The target is ferrous iron transport protein A from Streptomyces, or possibly one domain of it: MPSLNDSRPGTTVRITGIEPGRAGGSRRRLLEFGFVPGADVTVIARGATGGLLVGLGDARVALDSRTAGRLRWSR

The starting design is a minibinder of 79 residues: SNNYPLNEPPVITTFTEKELKELVEMVKEGKSEKEIIKKIEEIALKRGVKRGRPPSKRRLSPDMLKAVIEILKILLAAL

The predicted pose of the binder on its target:
């Protein structure tokens, strides 16, 4: 199952779930930002260090690579 | 080298399209990294006030700031 770290700029993917962090992580915060199952996320840009900019509705969300790696998607 | 403490939320920040355009324009104008970071932090602070403060975080990490600046340069190059 791919994560946002496997996504390519210019694509739109549908969130399927949030993997737990090492000790539970901040699942609630991700849900509050709108990363819910079924959400369409547009990948806008990826930095060389693994940081990611995505579009989620009207918001533009910057994620570090660790957070992006917890967001699973399907096409 | 990424140190994401187990009891802290992941680093995440949001921008409006207008805020991103302003940041990209600052990069295009040749503003210093310090000036750009100041603007990014102002936006993050404004976002926190609107949503209440995130737990124990008031500023973006150096790693997130570097990532945002790198992304702004990529966005500019794509124009």
């Amino acid at each position: 199952m791919p994560s946002l770290n496997d996504s390519r700029p210019g694509t739109t993917v549908r969130i399927t779930g949030i993997e737990p962090g090492r000790a539970g992580g901040s699942r609630r915060r991700l849900l509050e930002f709108g990363f819910v199952p079924g959400a369409d996320v547009t990948v806008i840009a990826r930095g060389a260090t693994g940081g990611l900019l995505v579009g989620l509705g009207d918001a533009r969300v910057a994620l570090d690579s660790r957070t992006a790696g917890r967001l699973r998607w399907s096409r | 080298s990424n140190n994401y403490p187990l009891n802290e939320p992941p680093v995440i920040t949001t921008f409006t399209e207008k805020e991103l355009k302003e940041l990209v324009e600052m990069v295009k104008e040749g503003k210093s990294e310090k000036e750009i970071i100041k603007k990014i932090e102002e936006i993050a602070l404004k976002r926190g006030v609107k949503r209440g403060r995130p737990p124990s975080k008031r500023r973006l990490s150096p790693d997130m700031l570097k990532a945002v600046i790198e992304i702004l340069k990529i966005l500019l190059a794509a124009l």

The site centres on a strand of the target running from Ala59 to Leu63, which pairs backbone to backbone with the binder's strand at Thr13 and Phe15. Beside this pairing, the target's Phe33, Phe35, Val61 and Leu63 form a hydrophobic patch that receives the binder's Ile12. The binder's third helix covers another surface of the target, including Leu52, Leu53 and Ala62, and reaches the turn at Ala48 and Thr49.

All structures and changes in binding described here come from computation, not measurement. Each round makes a substitution in the template, meaning the best design so far, and is judged against it.

## Round 1: M64L

Met64, in the binder's third helix, rests against the target's Ala62, Leu63 and Asp64. In this model, M64L appears to leave the binder far better at binding the target, and the variant becomes the template.

Leu64 stays against Ala62 and Leu63, while new contacts form along the helix: the binder's Lys66 meets the target's Thr49, Ala67 meets Gly51, and Glu70 hydrogen-bonds to the Thr49 backbone. The shorter, branched leucine probably lets the whole helix settle more snugly.

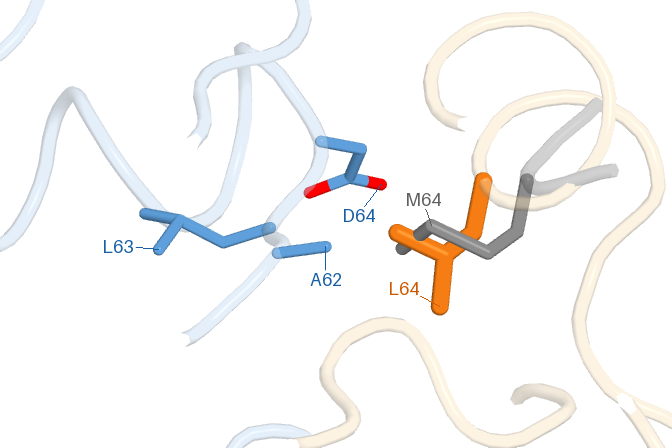
M64L beside the target's Ala62, Leu63 and Asp64, with the old side chain in gray, the new one in orange and target residues in blue. Each close-up shows one of several predicted models, with close polar atoms joined by dashes; the text counts only contacts that most of the models share.

## Round 2: E17A

Glu17, in the binder's first helix, forms a salt bridge with the target's Arg60. E17A leaves the predicted hold on the target about as it was, and the template is retained.

Ala17 only grazes Arg60. The salt bridge seems to contribute little, as is common where water competes for both charges.

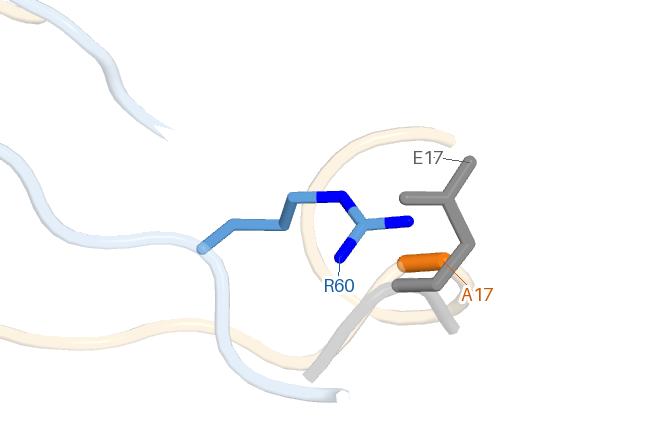
E17A beside the target's Arg60.

## Round 3: P5R

Pro5 lies in the binder's N-terminal loop and has no lasting contact with the target. With P5R, predicted binding comes out about equal to that of the template, which keeps its proline.

The arginine just brushes the target's Arg29, and apparently finds no partner that would reward its length or charge.

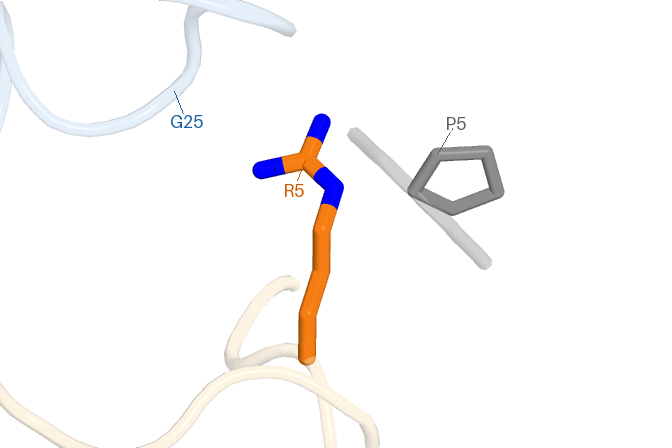
P5R near the target's Gly25, with the old binder laid onto the new pose.

## Round 4: F15I

Phe15, in the binder's strand, shares a backbone hydrogen bond with the target's Arg60. In the model, F15I appears to make the binder worse at binding, so it is not carried forward.

Ile15 preserves the hydrogen bond, but the binder's Thr14 loses touch with the target's Phe33, as does its Leu20 with Arg60. The aromatic ring may brace the strand and first helix in a way that the smaller isoleucine cannot.

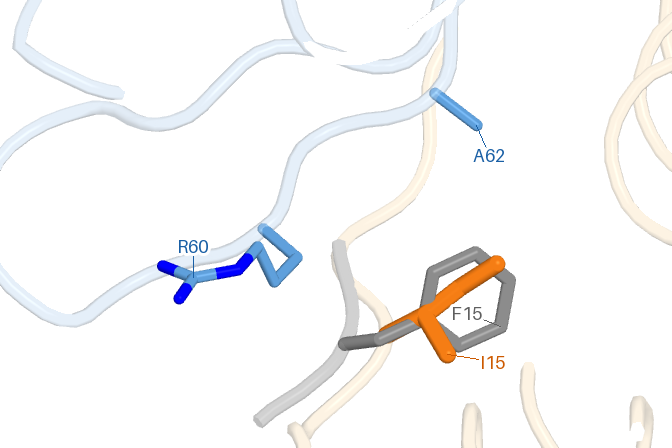
F15I beside the target's Arg60 and Ala62.

## Round 5: V11G

Val11, just before the binder's strand, leans on the target's Asp64, and their backbones are hydrogen-bonded. V11G leaves the modelled hold on the target tighter, and this variant becomes the template.

Gly11 keeps the bond to Asp64 and adds one from its backbone to the target's Thr67. The binder's Ser61 also gains a hydrogen bond to Asp64. Removing the side chain plausibly gives the loop the room and flexibility to align these polar groups.

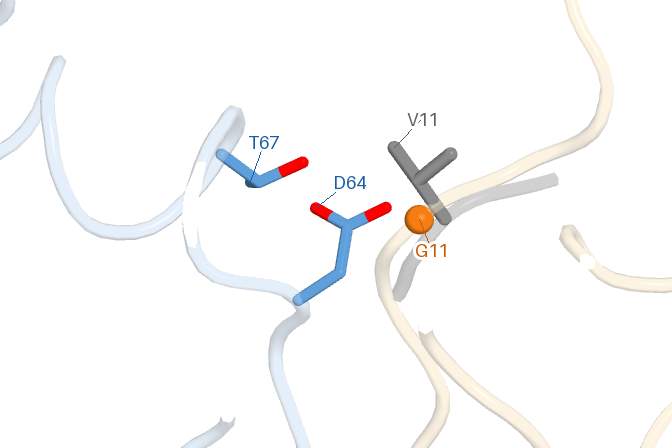
V11G with the target's Asp64 and Thr67.

## Round 6: I71M

Ile71, in the binder's third helix, sits against the target's Ala45, Leu52 and Leu53. With I71M, computed binding comes out weaker than for the template, and isoleucine stays.

Methionine keeps those partners and also reaches the target's Arg46 and Gly51. The binder's Leu75 now meets Leu53, while its Ala67 parts from Gly51. Wider contact need not mean a better fit: the flexible chain may cost more to order, or may nudge the helix out of place.

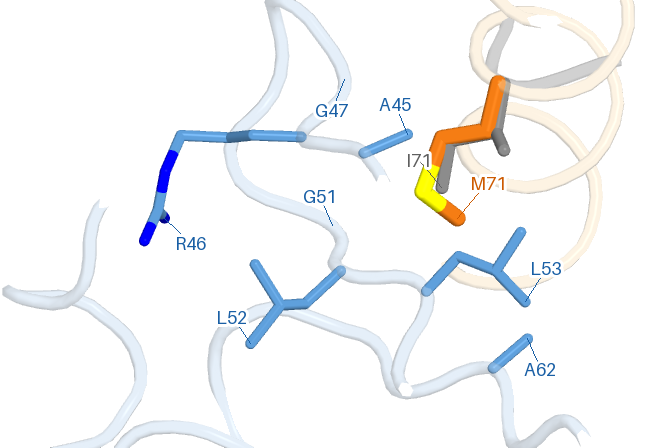
I71M among the target's Ala45, Arg46, Gly51, Leu52 and Leu53.

## Round 7: F15W

F15W enlarges the ring of the binder's Phe15, whose backbone pairs with the target's Arg60. In this model, the binder appears no better or worse at binding, and the template stands.

Trp15 retains the pairing and extends to the target's Leu53 and Ala62. Contact with the target's Gly47 passes from the binder's Glu70 to Ile71, and the binder's Ala67 leaves the target's Gly51. Set beside F15I, this suggests that either aromatic ring supplies the necessary bulk.

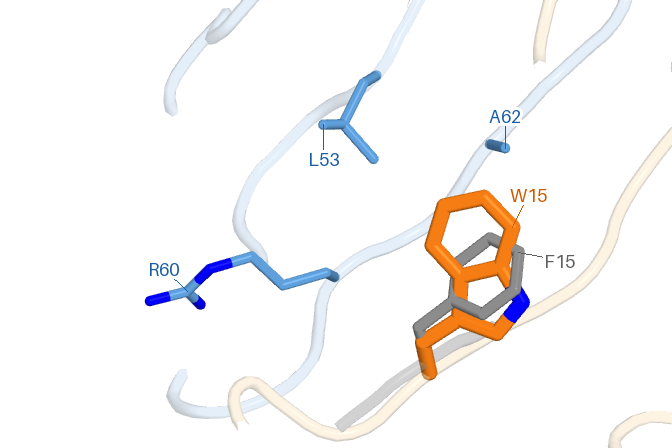
F15W with the target's Leu53, Arg60 and Ala62.

## Round 8: E70D

Glu70, in the binder's third helix, lies along the target's Gly47, Ala48 and Thr49, hydrogen-bonding to the backbone of the latter two and to the Thr49 side chain. E70D leaves the predicted hold much as it was and is not adopted.

The shorter Asp70 keeps the Gly47 contact and the bond to the Thr49 side chain, while the binder's Ile71 picks up the target's Arg46 and Gly47. The lost backbone bonds are presumably either worth little or compensated.

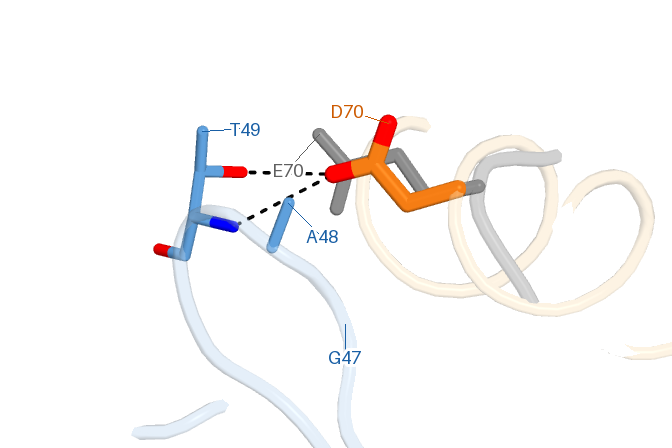
E70D beside the target's Gly47, Ala48 and Thr49.

## Round 9: F15D

F15D puts an aspartate in place of the binder's Phe15, the backbone partner of the target's Arg60. Predicted binding comes out far weaker than for the template, which is retained.

The variant cannot be placed reliably on the target, so its contacts are unknown. A small, charged side chain probably removes the support that phenylalanine and tryptophan give, and aspartate is also poorly suited to strands.

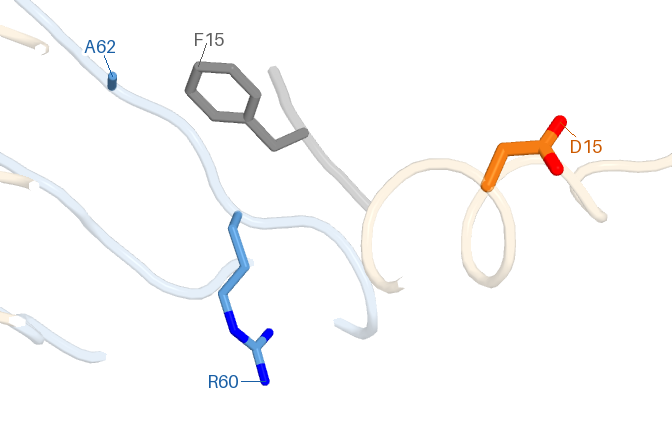
F15D near the target's Arg60 and Ala62, with the variant laid onto the earlier design's pose.

## Round 10: S61R

Ser61, in the loop before the binder's third helix, hydrogen-bonds to the target's Asp64. In the model, S61R appears neither to help nor to harm binding, and serine is kept.

Arg61 forms a salt bridge with Asp64 but also lies against the target's Arg66. Repulsion between the arginines may cancel what the salt bridge offers.

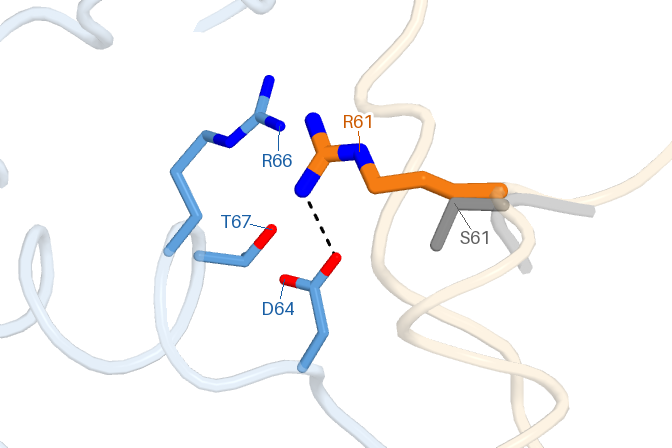
S61R with the target's Asp64, Arg66 and Thr67.

## Round 11: L64K

In the current template, the binder's Leu64 touches the target's Ala62, Leu63 and Asp64. L64K leaves the computed hold far looser, so leucine remains.

No trustworthy arrangement of the complex emerges. Since methionine is accommodated here and leucine is preferred, the likely cause is the cost of burying a charge against a largely nonpolar surface, even with the target's Asp64 nearby.

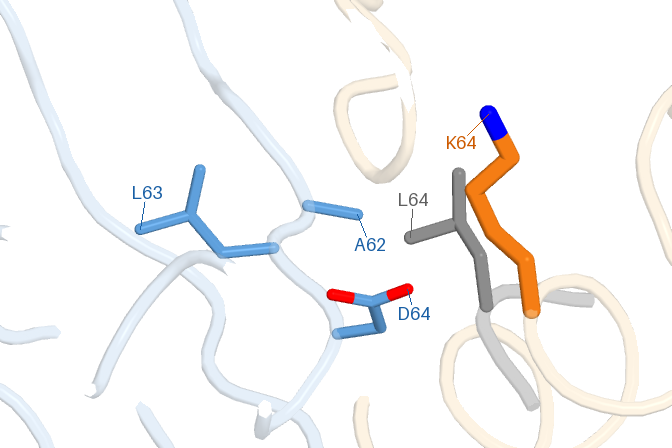
L64K beside the target's Ala62, Leu63 and Asp64.

## Round 12: S1W

Ser1, at the binder's N-terminus, makes no consistent contact with the target. With S1W, modelled binding comes out weaker than for the template, and the substitution is dropped.

Trp1 finds no stable partner either, so the contacts do not explain this result.

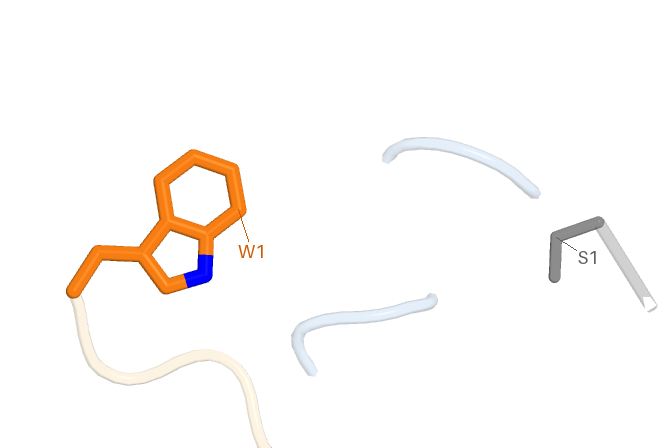
S1W, with the old binder laid onto the new pose and no target residue near enough to draw.

## Round 13: T14V

Thr14, in the binder's strand, touches the target's Phe33 and hydrogen-bonds to the backbone of its Arg60. In this model, T14V appears to leave binding no better or worse, and the template is unchanged.

Val14 gives up that bond and nestles among the target's Phe33, Ala59 and Val61. The two side chains have similar shapes, and the added nonpolar contact seems to balance the missing hydroxyl.

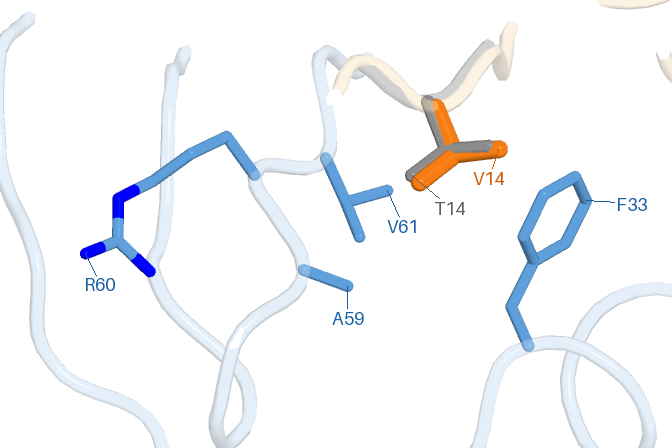
T14V among the target's Phe33, Ala59, Arg60 and Val61.

## Round 14: R51Y

Arg51, in a binder loop, makes only glancing contact with the target's Phe33. R51Y leaves the expected hold on the target about the same and is not carried forward.

Tyr51 lies against the target's Arg29 instead. Exchanging one peripheral contact for another apparently matters little.

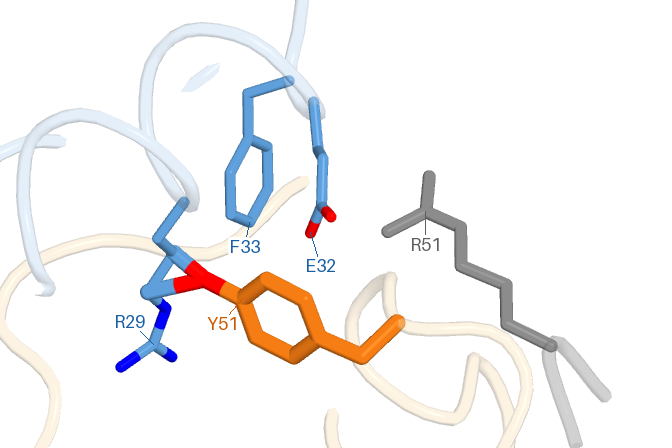
R51Y near the target's Arg29, Glu32 and Phe33, with the old binder laid onto the new pose.

## Round 15: E70Y

E70Y replaces the binder's Glu70, which lies along the target's Gly47 to Thr49 and hydrogen-bonds to that turn. Predicted binding comes out about level with the template, which keeps glutamate.

Tyr70 covers Gly47 and Ala48 without the hydrogen bonds. The binder's Lys66 loses the target's Thr49, while its Ile71 again gains Arg46 and Gly47. Together with E70D, this suggests that the hydrogen bonds here are replaceable.

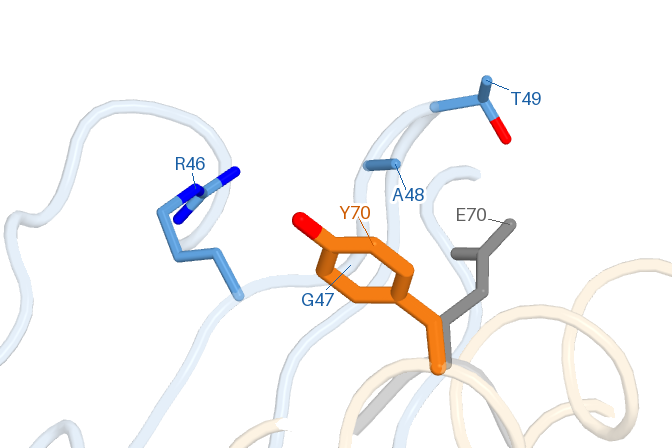
E70Y beside the target's Arg46, Gly47, Ala48 and Thr49.

## Round 16: N2Y

Asn2, in the binder's N-terminal loop, has no settled contact with the target. In the model, N2Y appears to make no real difference to binding, and the template stands.

Tyr2 is likewise unengaged, consistent with a position outside the interface.

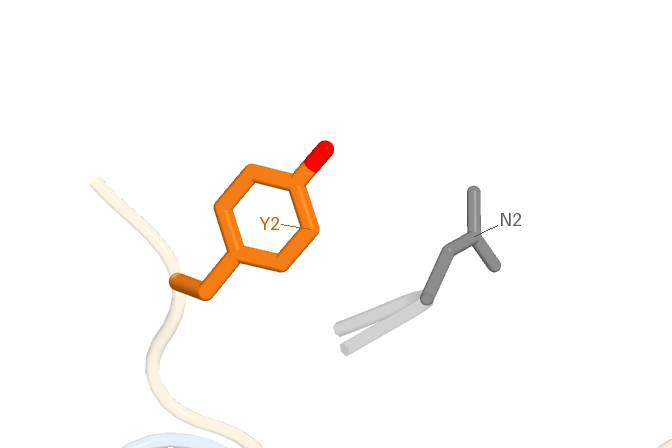
N2Y, with the old binder laid onto the new pose and no target residue close enough to show.

## Round 17: K50F

Lys50 sits in a binder loop and does not steadily touch the target. K50F leaves the predicted hold tighter, and the variant becomes the template.

Phe50 makes no lasting contact itself, but the binder's neighbouring Val49 now touches the target's Phe33 and hydrogen-bonds through its backbone to the target's Arg29. The binder's Arg53 no longer crowds the like-charged Arg29, and its Phe15 settles against the target's Arg60, although its Ala67 and Glu70 part from Gly51 and Gly47 respectively. The benefit is probably indirect, arising from a rearranged loop.

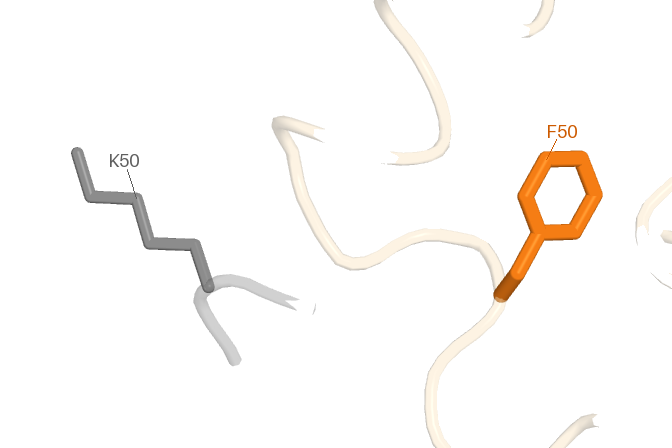
K50F, with the old binder laid onto the new pose and no target residue within drawing range.

## The final design and the target's preferences

The best design overall carries M64L/V11G/K50F: SNNYPLNEPPGITTFTEKELKELVEMVKEGKSEKEIIKKIEEIALKRGVFRGRPPSKRRLSPDLLKAVIEILKILLAAL

It is predicted to bind far better than the starting design, and its interface is modelled with confidence.

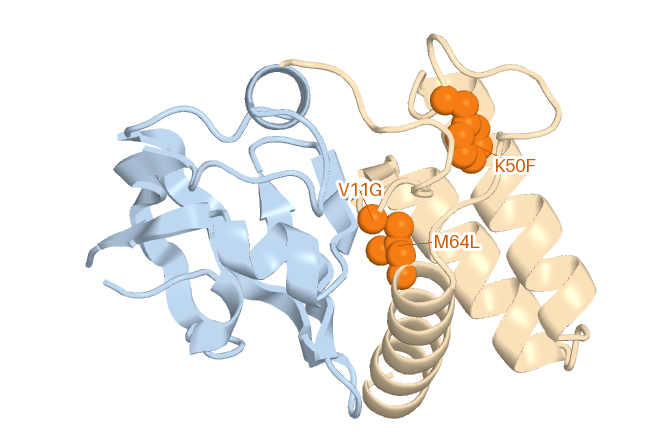
The whole final complex, with the target in pale blue, the binder in pale orange and the side chains that differ from the start as orange spheres.

The predictions favor a binder whose positions 11 to 15 pair with the target's backbone from Arg60 to Asp64. Glycine is preferred to valine at position 11, threonine and valine serve about equally at 14, and position 15 does best with an aromatic ring. The binder's Ile12 occupies the hydrophobic patch around the target's Phe33 and Phe35, though no substitution tests it.

On the binder's third helix, the predictions favor branched hydrophobic side chains, with leucine at 64 and isoleucine at 71 each ahead of methionine. They also prefer phenylalanine to lysine at loop position 50, seemingly for its effect on neighbouring residues. Binder positions 17, 51, 61 and 70 tolerate the alternatives tried, so their individual salt bridges and hydrogen bonds appear secondary.

The substitutions most to be avoided, according to the models, put charge at the binder's hydrophobic positions 15 and 64, as aspartate and lysine respectively do. Isoleucine at 15, methionine at 71 and tryptophan at the N-terminus carry smaller but clear predicted costs.